The starting design is an antibody Fv set against a largely helical target, the Rx N-terminal domain-containing protein of an uncultured Caudovirales phage.

Target: MTPELQKYYEERFSMMGTIGWRELMEDVDTMINSLNNLAVIANESELQFKKGELSILNWLKSLKDASERAFEDLS

Starting design: VH: QVQLKQSGPGLVQPGGSLSITCTVSGFKRNNDIAHWVRQSPGKGLEWLGVIFVEDEAVYNTPFTSRLSINKDNSKSQVFFKMNSLQSNDTAIYYCARGKYPPSIYFSYWGQGTLVTVSA VL: DIQMTQSPVILSVSPGERVSFSCRASQSVDNDLHWYQQRTNGSPRLLIKYATRSVSGIPSRFSGSGSGTDFTLSINSVESEDIADYYCQQDNRLPFTFGAGTKLELK

Predicted structure:
């Protein structure tokens, strides 16, 4: 692992180790819960759009775990 | 290798204060996160609070008024202070931390500090 | 607060048997669920992180499964050194919470 790549992950971990990150992830949970209301889905196109939105929000939620895994694999 | 070493056991009078120092060794960074967890027969393992990278502490709600967590990065020490102890605060108190700042799976634990609040 | 419910309270098994520990969260914690072992007079020891991921130095007989609200820790062949209490813990939401534990004992 290059020094530049190591610094990249260390700065990401530092950012995610703040209370601001925890608060952002709680906001993301609220958005996910709002999108999981099946009663308001009118058709297949709307369902696919909401699945796309959920996919990106879940990606954000996974950054902690995924970054740890990537850093350990490169080390 | 990483070690968390806690200051020794305490006997506290009802209404008294508890102070525990956790000294961290084996890490290259001096500004990492530390958590405090206690274990008692009545409530089992109970998370008490954390001090984040930016020196901001967050406490479990029942402890907000009487718990203070601080750190001194230059000495690799984290300080736990709790006031107004009562008999149900009798427990083993642990400092703990994960491998990375955002990690809230506790890879490293101190040896524990037995705190007894006399009746 | 997210309540973590472990069952059963006590598991009694013979050496070599497969054993499973159950942990249920009162709401989804995604994969933010971790398992610990605690032997008598010891500090907790991390066994499994993120529900299913192995931890360096932990015997391969330990494994984890589940996501969301229902989680399982398994030992595929129990050894005498596995006599201990086992706890699950979530970090999805503040405050972070632990289950009440399951005691493993040998018959």
């Amino acid at each position: 692992m290059t020094p530049e790549l190591q610094k990249y992950y260390e700065e990401r971990f530092s950012m995610m180790g703040t209370i601001g990150w925890r608060e952002l992830m709680e906001d993301v949970d609220t958005m996910i819960n709002s999108l999981n209301n099946l009663a308001v889905i009118a058709n297949e196109s709307e369902l696919q759009f909401k699945k796309g939105e959920l996919s990106i929000l879940n990606w954000l939620k996974s950054l902690k775990d995924a970054s740890e895994r990537a850093f350990e694999d490169l080390s | 290798q990483v070690q968390l070493k806690q200051s020794g056991p305490g006997l506290v009078q009802p209404g008294g204060s508890l102070s525990i120092t956790c000294t961290v060794s084996g890490f290259k960074r001096n500004n990492d996160i530390a958590h405090w967890v206690r274990q008692s027969p009545g409530k089992g393992l109970e998370w008490l609070g954390v001090i984040f990278v930016e020196d901001e502490a967050v406490y479990n709600t029942p402890f907000t008024s009487r718990l203070s967590i601080n750190k001194d990065n230059s000495k690799s020490q984290v300080f736990f202070k709790m006031n107004s102890l009562q008999s149900n605060d009798t427990a083993i108190y642990y400092c703990a931390r994960g491998k990375y700042p955002p990690s809230i799976y506790f890879s490293y634990w101190g040896q524990g500090t037995l705190v007894t609040v006399s009746a | 607060d997210i309540q973590m419910t472990q069952s059963p309270v006590i598991l009694s098994v013979s050496p070599g048997e497969r054993v499973s520990f159950s942990c249920r969260a009162s709401q989804s914690v995604d994969n933010d669920l971790h398992w610990y072992q605690q032997r008598t007079n010891g500090s907790p020891r991390l066994l499994i992180k993120y529900a299913t991921r192995s931890v360096s130095g932990i015997p391969s007989r330990f494994s984890g499964s589940g996501s969301g609200t229902d989680f399982t820790l398994s030992i595929n062949s129990v050894e005498s050194e596995d006599i201990a209490d086992y706890y699950c813990q979530q970090d999805n939401r503040l405050p972070f919470t632990f289950g009440a534990g399951t005691k493993l004992e040998l018959k």

Binder residues carry H: for the heavy chain or L: for the light, and target residues have no prefix. Numbering runs sequentially along each chain. CDR-H2 lies against G17, T18 and I19, while CDR-H3 reaches from F13 to E68 and E72. The light chain meets a largely charged surface, including R22, D29, K64 and D65. Every structure and binding outcome here is computed, not measured. Each variant is compared with the parent sequence, the best design so far.

H:V53 packs and hydrogen-bonds with G17, and L:R93 touches E26 and pairs with D29. Would binding suffer with V to T at position H:53 and R to K at position L:93? No, it is predicted to hold about steady, and the parent stays. The threonine only grazes the target, but the lysine forms salt bridges with both E26 and D29, which may compensate.

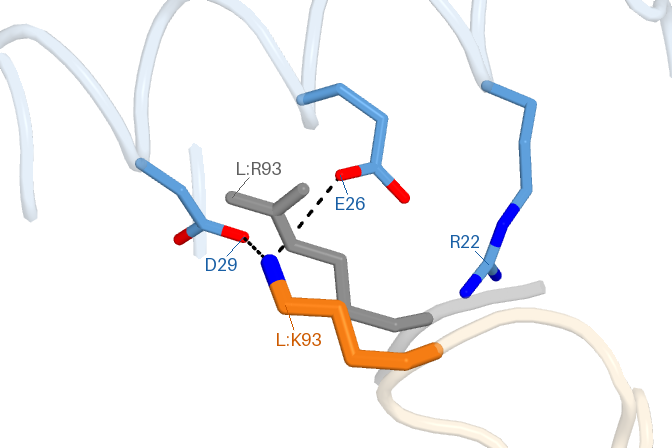
R to K at position L:93 near R22, E26 and D29, with the old side chain gray, the new one orange and target residues blue. Dashes in these pictures mark polar contacts in a single prediction; the discussion ignores those that don't recur across predictions.

H:P102 sits against F13, M16 and K64, and H:S103 hydrogen-bonds to E68. What follows from P to Y at position H:102 and S to H at position H:103? Predicted binding drops sharply, and no reliable pose emerges. Two larger side chains may crowd this stretch of CDR-H3.

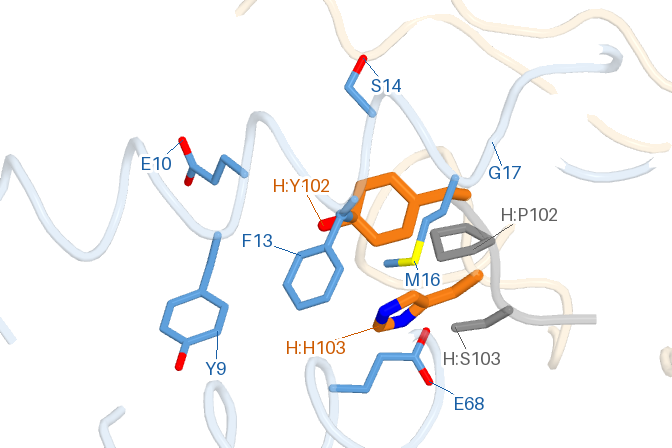
P to Y at position H:102 and S to H at position H:103, near F13, M16 and E68.

H:Y105 hydrogen-bonds to E68, while L:D91 pairs with K64 and bonds to R22 through its backbone. Do Y to F at position H:105 and D to S at position L:91 loosen the hold? Yes, the modelled hold is far weaker, and the placement is uncertain. The variant removes a hydroxyl and a negative charge, and either could matter.

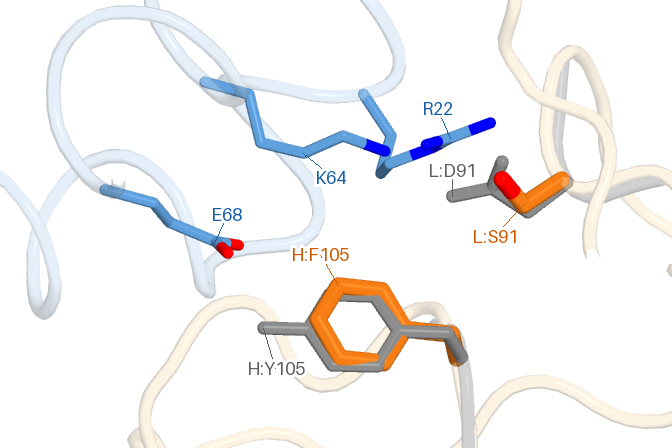
Y to F at position H:105 and D to S at position L:91, laid onto the parent's pose beside R22, K64 and E68.

L:Y50 rests on K64, D65 and E68, hydrogen-bonding to the last, and L:F96 leans on R22. Would Y to V at position L:50 with F to R at position L:96 hurt binding? Yes, badly, in a prediction that yields no dependable pose. Valine may be too short to reach the helix, and the arginine could repel R22.

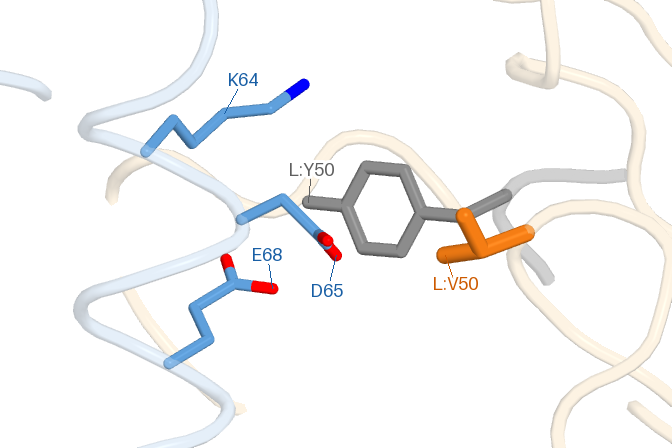
Y to V at position L:50, beside K64, D65 and E68.

H:F52 covers T18, I19 and R22, H:P101 touches F13, and H:S103 bonds to E68. How does binding respond to F to I at position H:52, P to L at position H:101 and S to Q at position H:103? It is predicted to be greatly reduced. With three substitutions and no trustworthy structure, the cause stays unresolved.

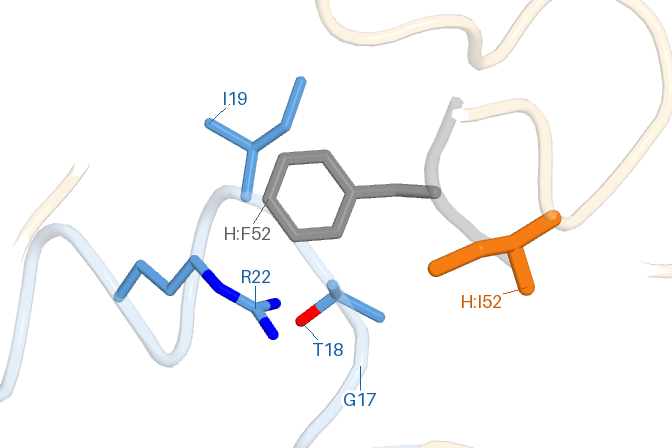
F to I at position H:52, beside G17, T18, I19 and R22.

H:Y100 packs against F13, E68, F71 and E72, and hydrogen-bonds to E72. Does the hold weaken with Y to W at position H:100, plus F to Y at position H:52 (on T18, I19 and R22) and S to K at position H:103 (on E68)? Yes, the computed hold is much poorer, with no convincing pose. Lysine might seem a natural partner for E68, but all three variants that enlarge H:S103 fare badly. Room may be short there, though each carries other substitutions.

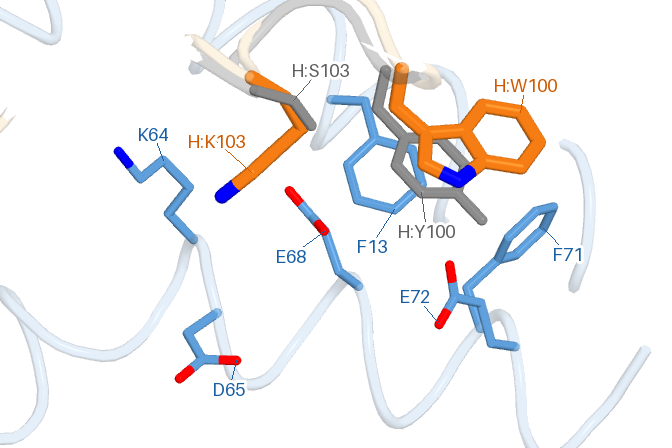
Y to W at position H:100 and S to K at position H:103, laid onto the parent's pose near F13, E68, F71 and E72.

H:F52 and H:V58 both touch I19, and L:R93 pairs with D29. Would binding suffer with F to K at position H:52, V to I at position H:58 and R to L at position L:93? Yes, the predicted loss is large and the pose unsettled. Plausible causes include a positive charge placed near R22 and another removed from beside D29.

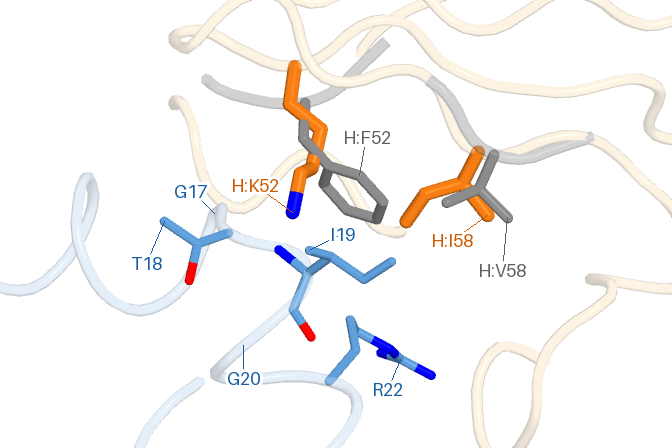
F to K at position H:52 and V to I at position H:58, laid onto the parent's pose near T18, I19 and R22.

H:E56 grazes I19, H:P101 contacts F13, and L:L94 brushes R22 and E26. What comes of E to Y at position H:56, P to R at position H:101 and L to Q at position L:94? Predicted binding is essentially unaltered, so the parent stays. The tyrosine packs on I19, the arginine hydrogen-bonds to S14 and the glutamine to R22. However, H:V53 lets go of G17 and H:V58 of I19, so gains and losses may cancel.

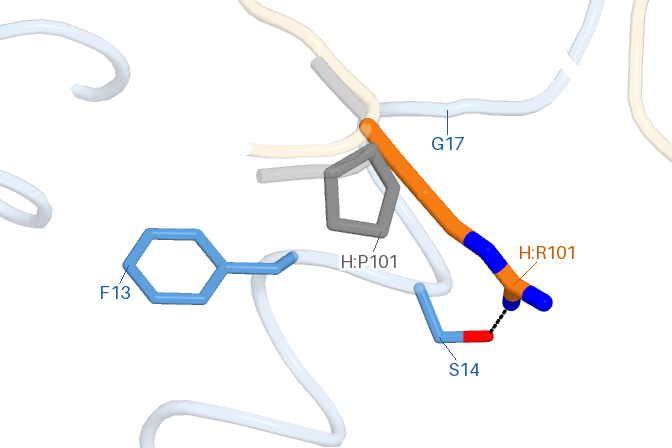
P to R at position H:101, beside F13, S14 and G17.

H:Y100 spans F13, E68, F71 and E72, while L:N92 bonds to R22 through its backbone. Do Y to N at position H:100 and N to Q at position L:92 reduce the hold? Yes, the modelled hold is weaker. The asparagine reaches only F13, and neighbouring H:K99 loses its salt bridge to E72. The glutamine keeps the R22 bond and adds one to K61, so the missing ring is the likelier cause.

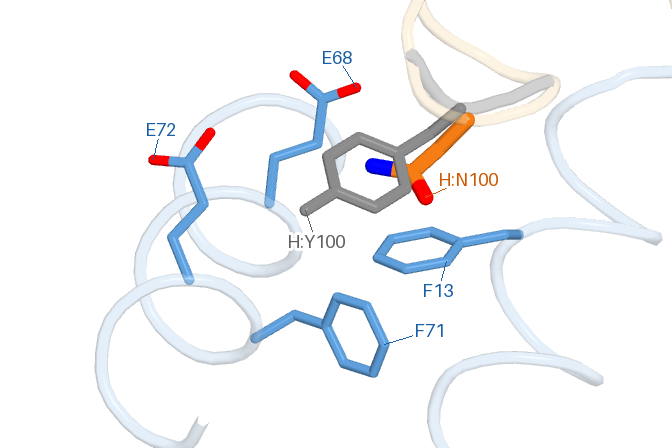
Y to N at position H:100, beside F13, E68, F71 and E72.

H:F52 lies across T18, I19 and R22. Would F to Q at position H:52, on its own, cost binding? Yes, binding is predicted to suffer. Glutamine finds a hydrogen bond to the backbone of G17 but gives up the ring's packing, and H:I33 and H:V53 lose contact with G17. A polar bond seems a poor trade for an aromatic face here.

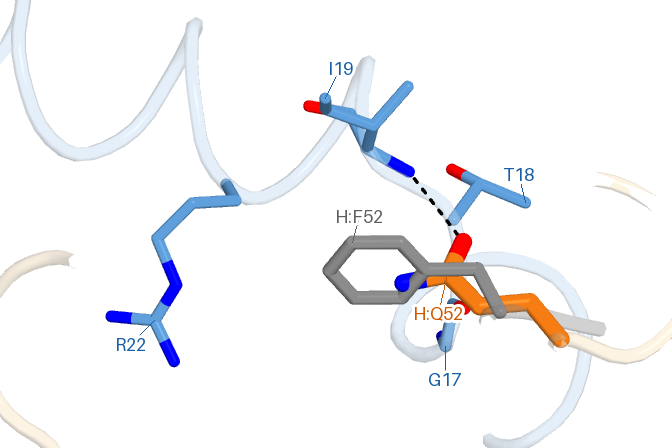
F to Q at position H:52, beside G17, T18, I19 and R22.

H:F52 and L:F96 both contact R22, and L:Y50 lies on K64, D65 and E68. What is the effect of F to W at position H:52, Y to E at position L:50 and F to L at position L:96? Predicted binding is reduced. Tryptophan keeps the old packing and adds G17, while leucine makes no lasting contact. The glutamate lands near D65 and E68, making charge repulsion a likely contributor.

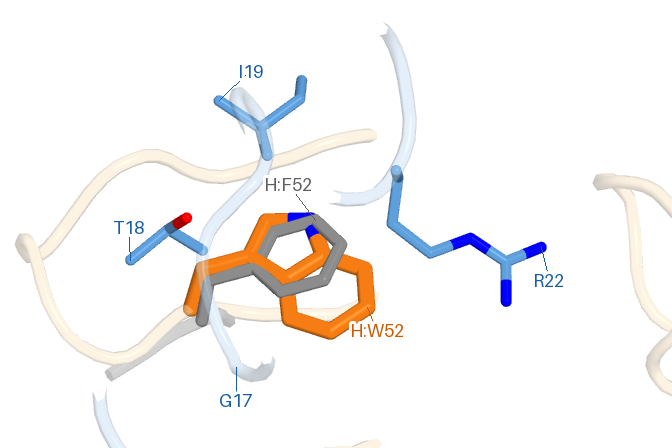
F to W at position H:52, beside G17, T18, I19 and R22.

H:I104 has no consistent contact with the target. Does I to D at position H:104 weaken the hold? No, the predicted hold becomes firmer, and this variant becomes the parent sequence. The aspartate forms a salt bridge with R22, and L:L94 now packs against that arginine too. An idle hydrophobic side chain has given way to a complementary charge, which probably explains the gain.

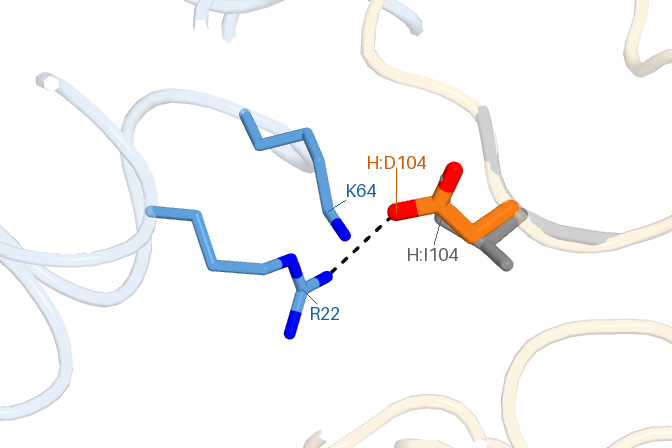
I to D at position H:104, beside R22 and K64.

In this parent, L:Y50 touches D65 and hydrogen-bonds to E68. Would binding suffer with Y to R at position L:50? No, it is expected to stay about level, and the parent is retained. Arginine gains a salt bridge with D65 but sits near the positive K64, and both H:Y105 and L:K49 lose contacts with E68. These effects appear to balance.

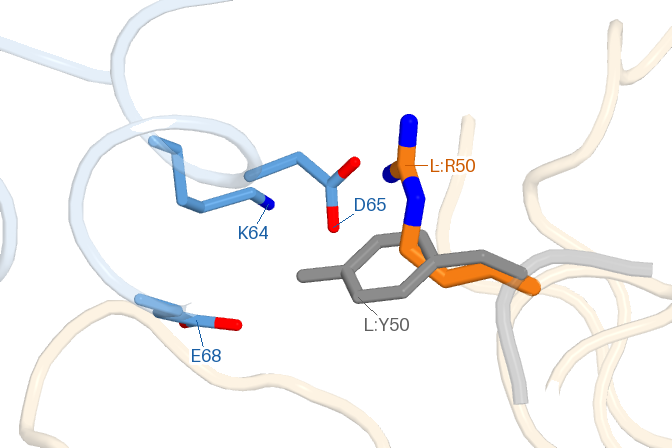
Y to R at position L:50, beside K64, D65 and E68.

H:Y105 both packs against E68 and hydrogen-bonds to it. What does Y to F at position H:105 do alone? Computed binding is about unchanged, so the parent stands. The phenylalanine scarcely reaches E68, suggesting that this bond is dispensable. That points to the loss of L:D91 in the earlier pairing, although that parent lacked H:D104.

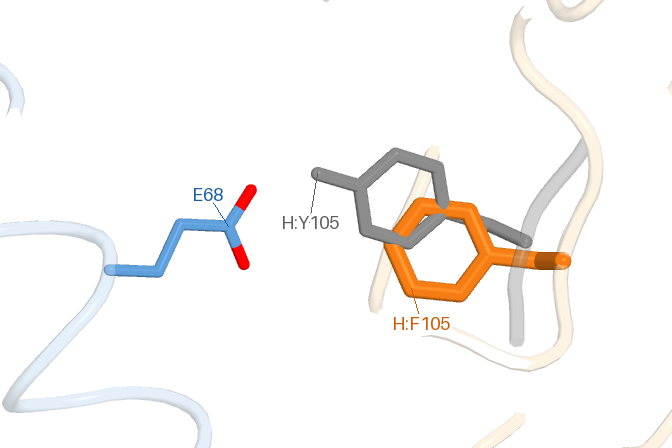
Y to F at position H:105, beside E68.

H:F52 now rests on T18 and I19, and H:P102 on F13, M16 and K64. Do F to Y at position H:52 and P to S at position H:102 loosen the hold? No, it is predicted to tighten, and both pass into the parent sequence. The tyrosine extends the packing to G17. Serine keeps proline's contacts and adds backbone hydrogen bonds with F13 and K64, plausibly helped by having the backbone NH that proline lacks. The same tyrosine appeared in a much weaker variant, and neither substitution is tested alone.

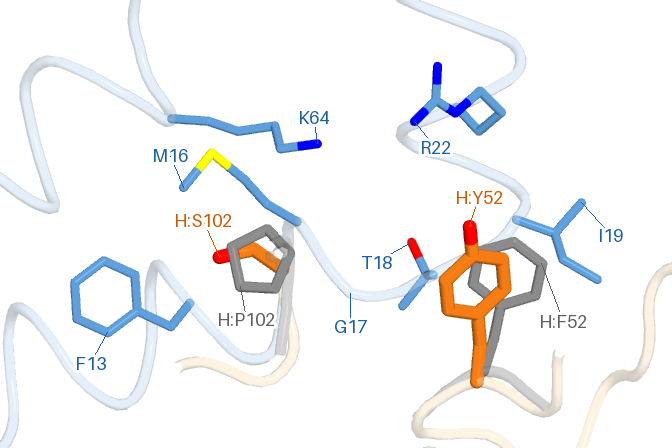
F to Y at position H:52 and P to S at position H:102, near F13, M16, G17, I19 and K64.

H:V53 bonds to G17, H:P101 touches F13, and L:F96 packs against R22. Would binding suffer with V to H at position H:53, P to A at position H:101 and F to L at position L:96? No, predicted binding improves, and all three are kept. Alanine still touches F13, but histidine has no stable contact and leucine only skims R22. Elsewhere, L:Y50 gains packing on K64 and L:R93 on E26, while H:Y52 loses T18. These contacts do not clearly explain the gain.

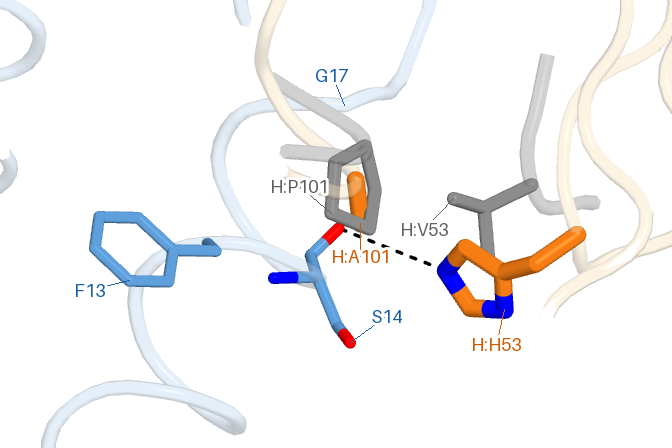
V to H at position H:53 and P to A at position H:101, near F13, S14 and G17.

That variant is the best overall, with a confidently modelled interface and far better predicted binding than the start. It carries H:Y52, H:H53, H:A101, H:S102, H:D104 and L:L96.

Final design: VH: QVQLKQSGPGLVQPGGSLSITCTVSGFKRNNDIAHWVRQSPGKGLEWLGVIYHEDEAVYNTPFTSRLSINKDNSKSQVFFKMNSLQSNDTAIYYCARGKYASSDYFSYWGQGTLVTVSA VL: DIQMTQSPVILSVSPGERVSFSCRASQSVDNDLHWYQQRTNGSPRLLIKYATRSVSGIPSRFSGSGSGTDFTLSINSVESEDIADYYCQQDNRLPLTFGAGTKLELK

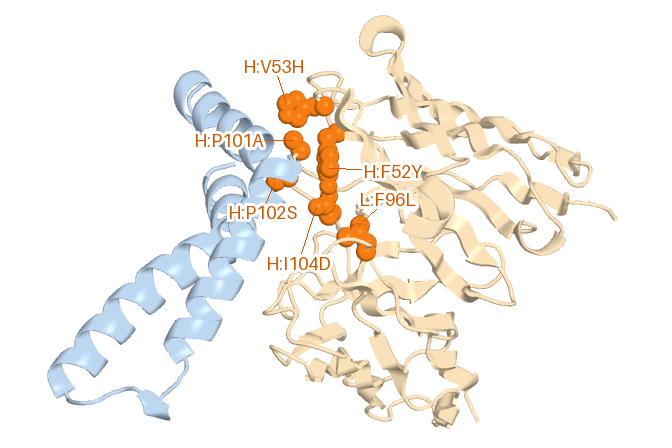
The final complex, with the target pale blue, the binder pale orange and side chains that differ from the start as orange spheres.

Against this target, the predictions favor aromatic rings at two places: phenylalanine or tyrosine at H:52 over the G17 to I19 stretch, and tyrosine at H:100 across F13, E68, F71 and E72. They favor small residues along CDR-H3, with alanine at H:101 and serines at H:102 and H:103, though that evidence comes from combined substitutions. The clearest single gain is aspartate at H:104, which pairs with both R22 and K64 in the final model.

On the light chain, they favor keeping aspartate at L:91, a positive side chain at L:93 facing E26 and D29, and tyrosine or arginine at L:50. They argue against bulk at H:102 and H:103, losing the ring at H:52 or H:100, an acid beside D65 and E68, and added positive charge at H:52 or L:96 near R22.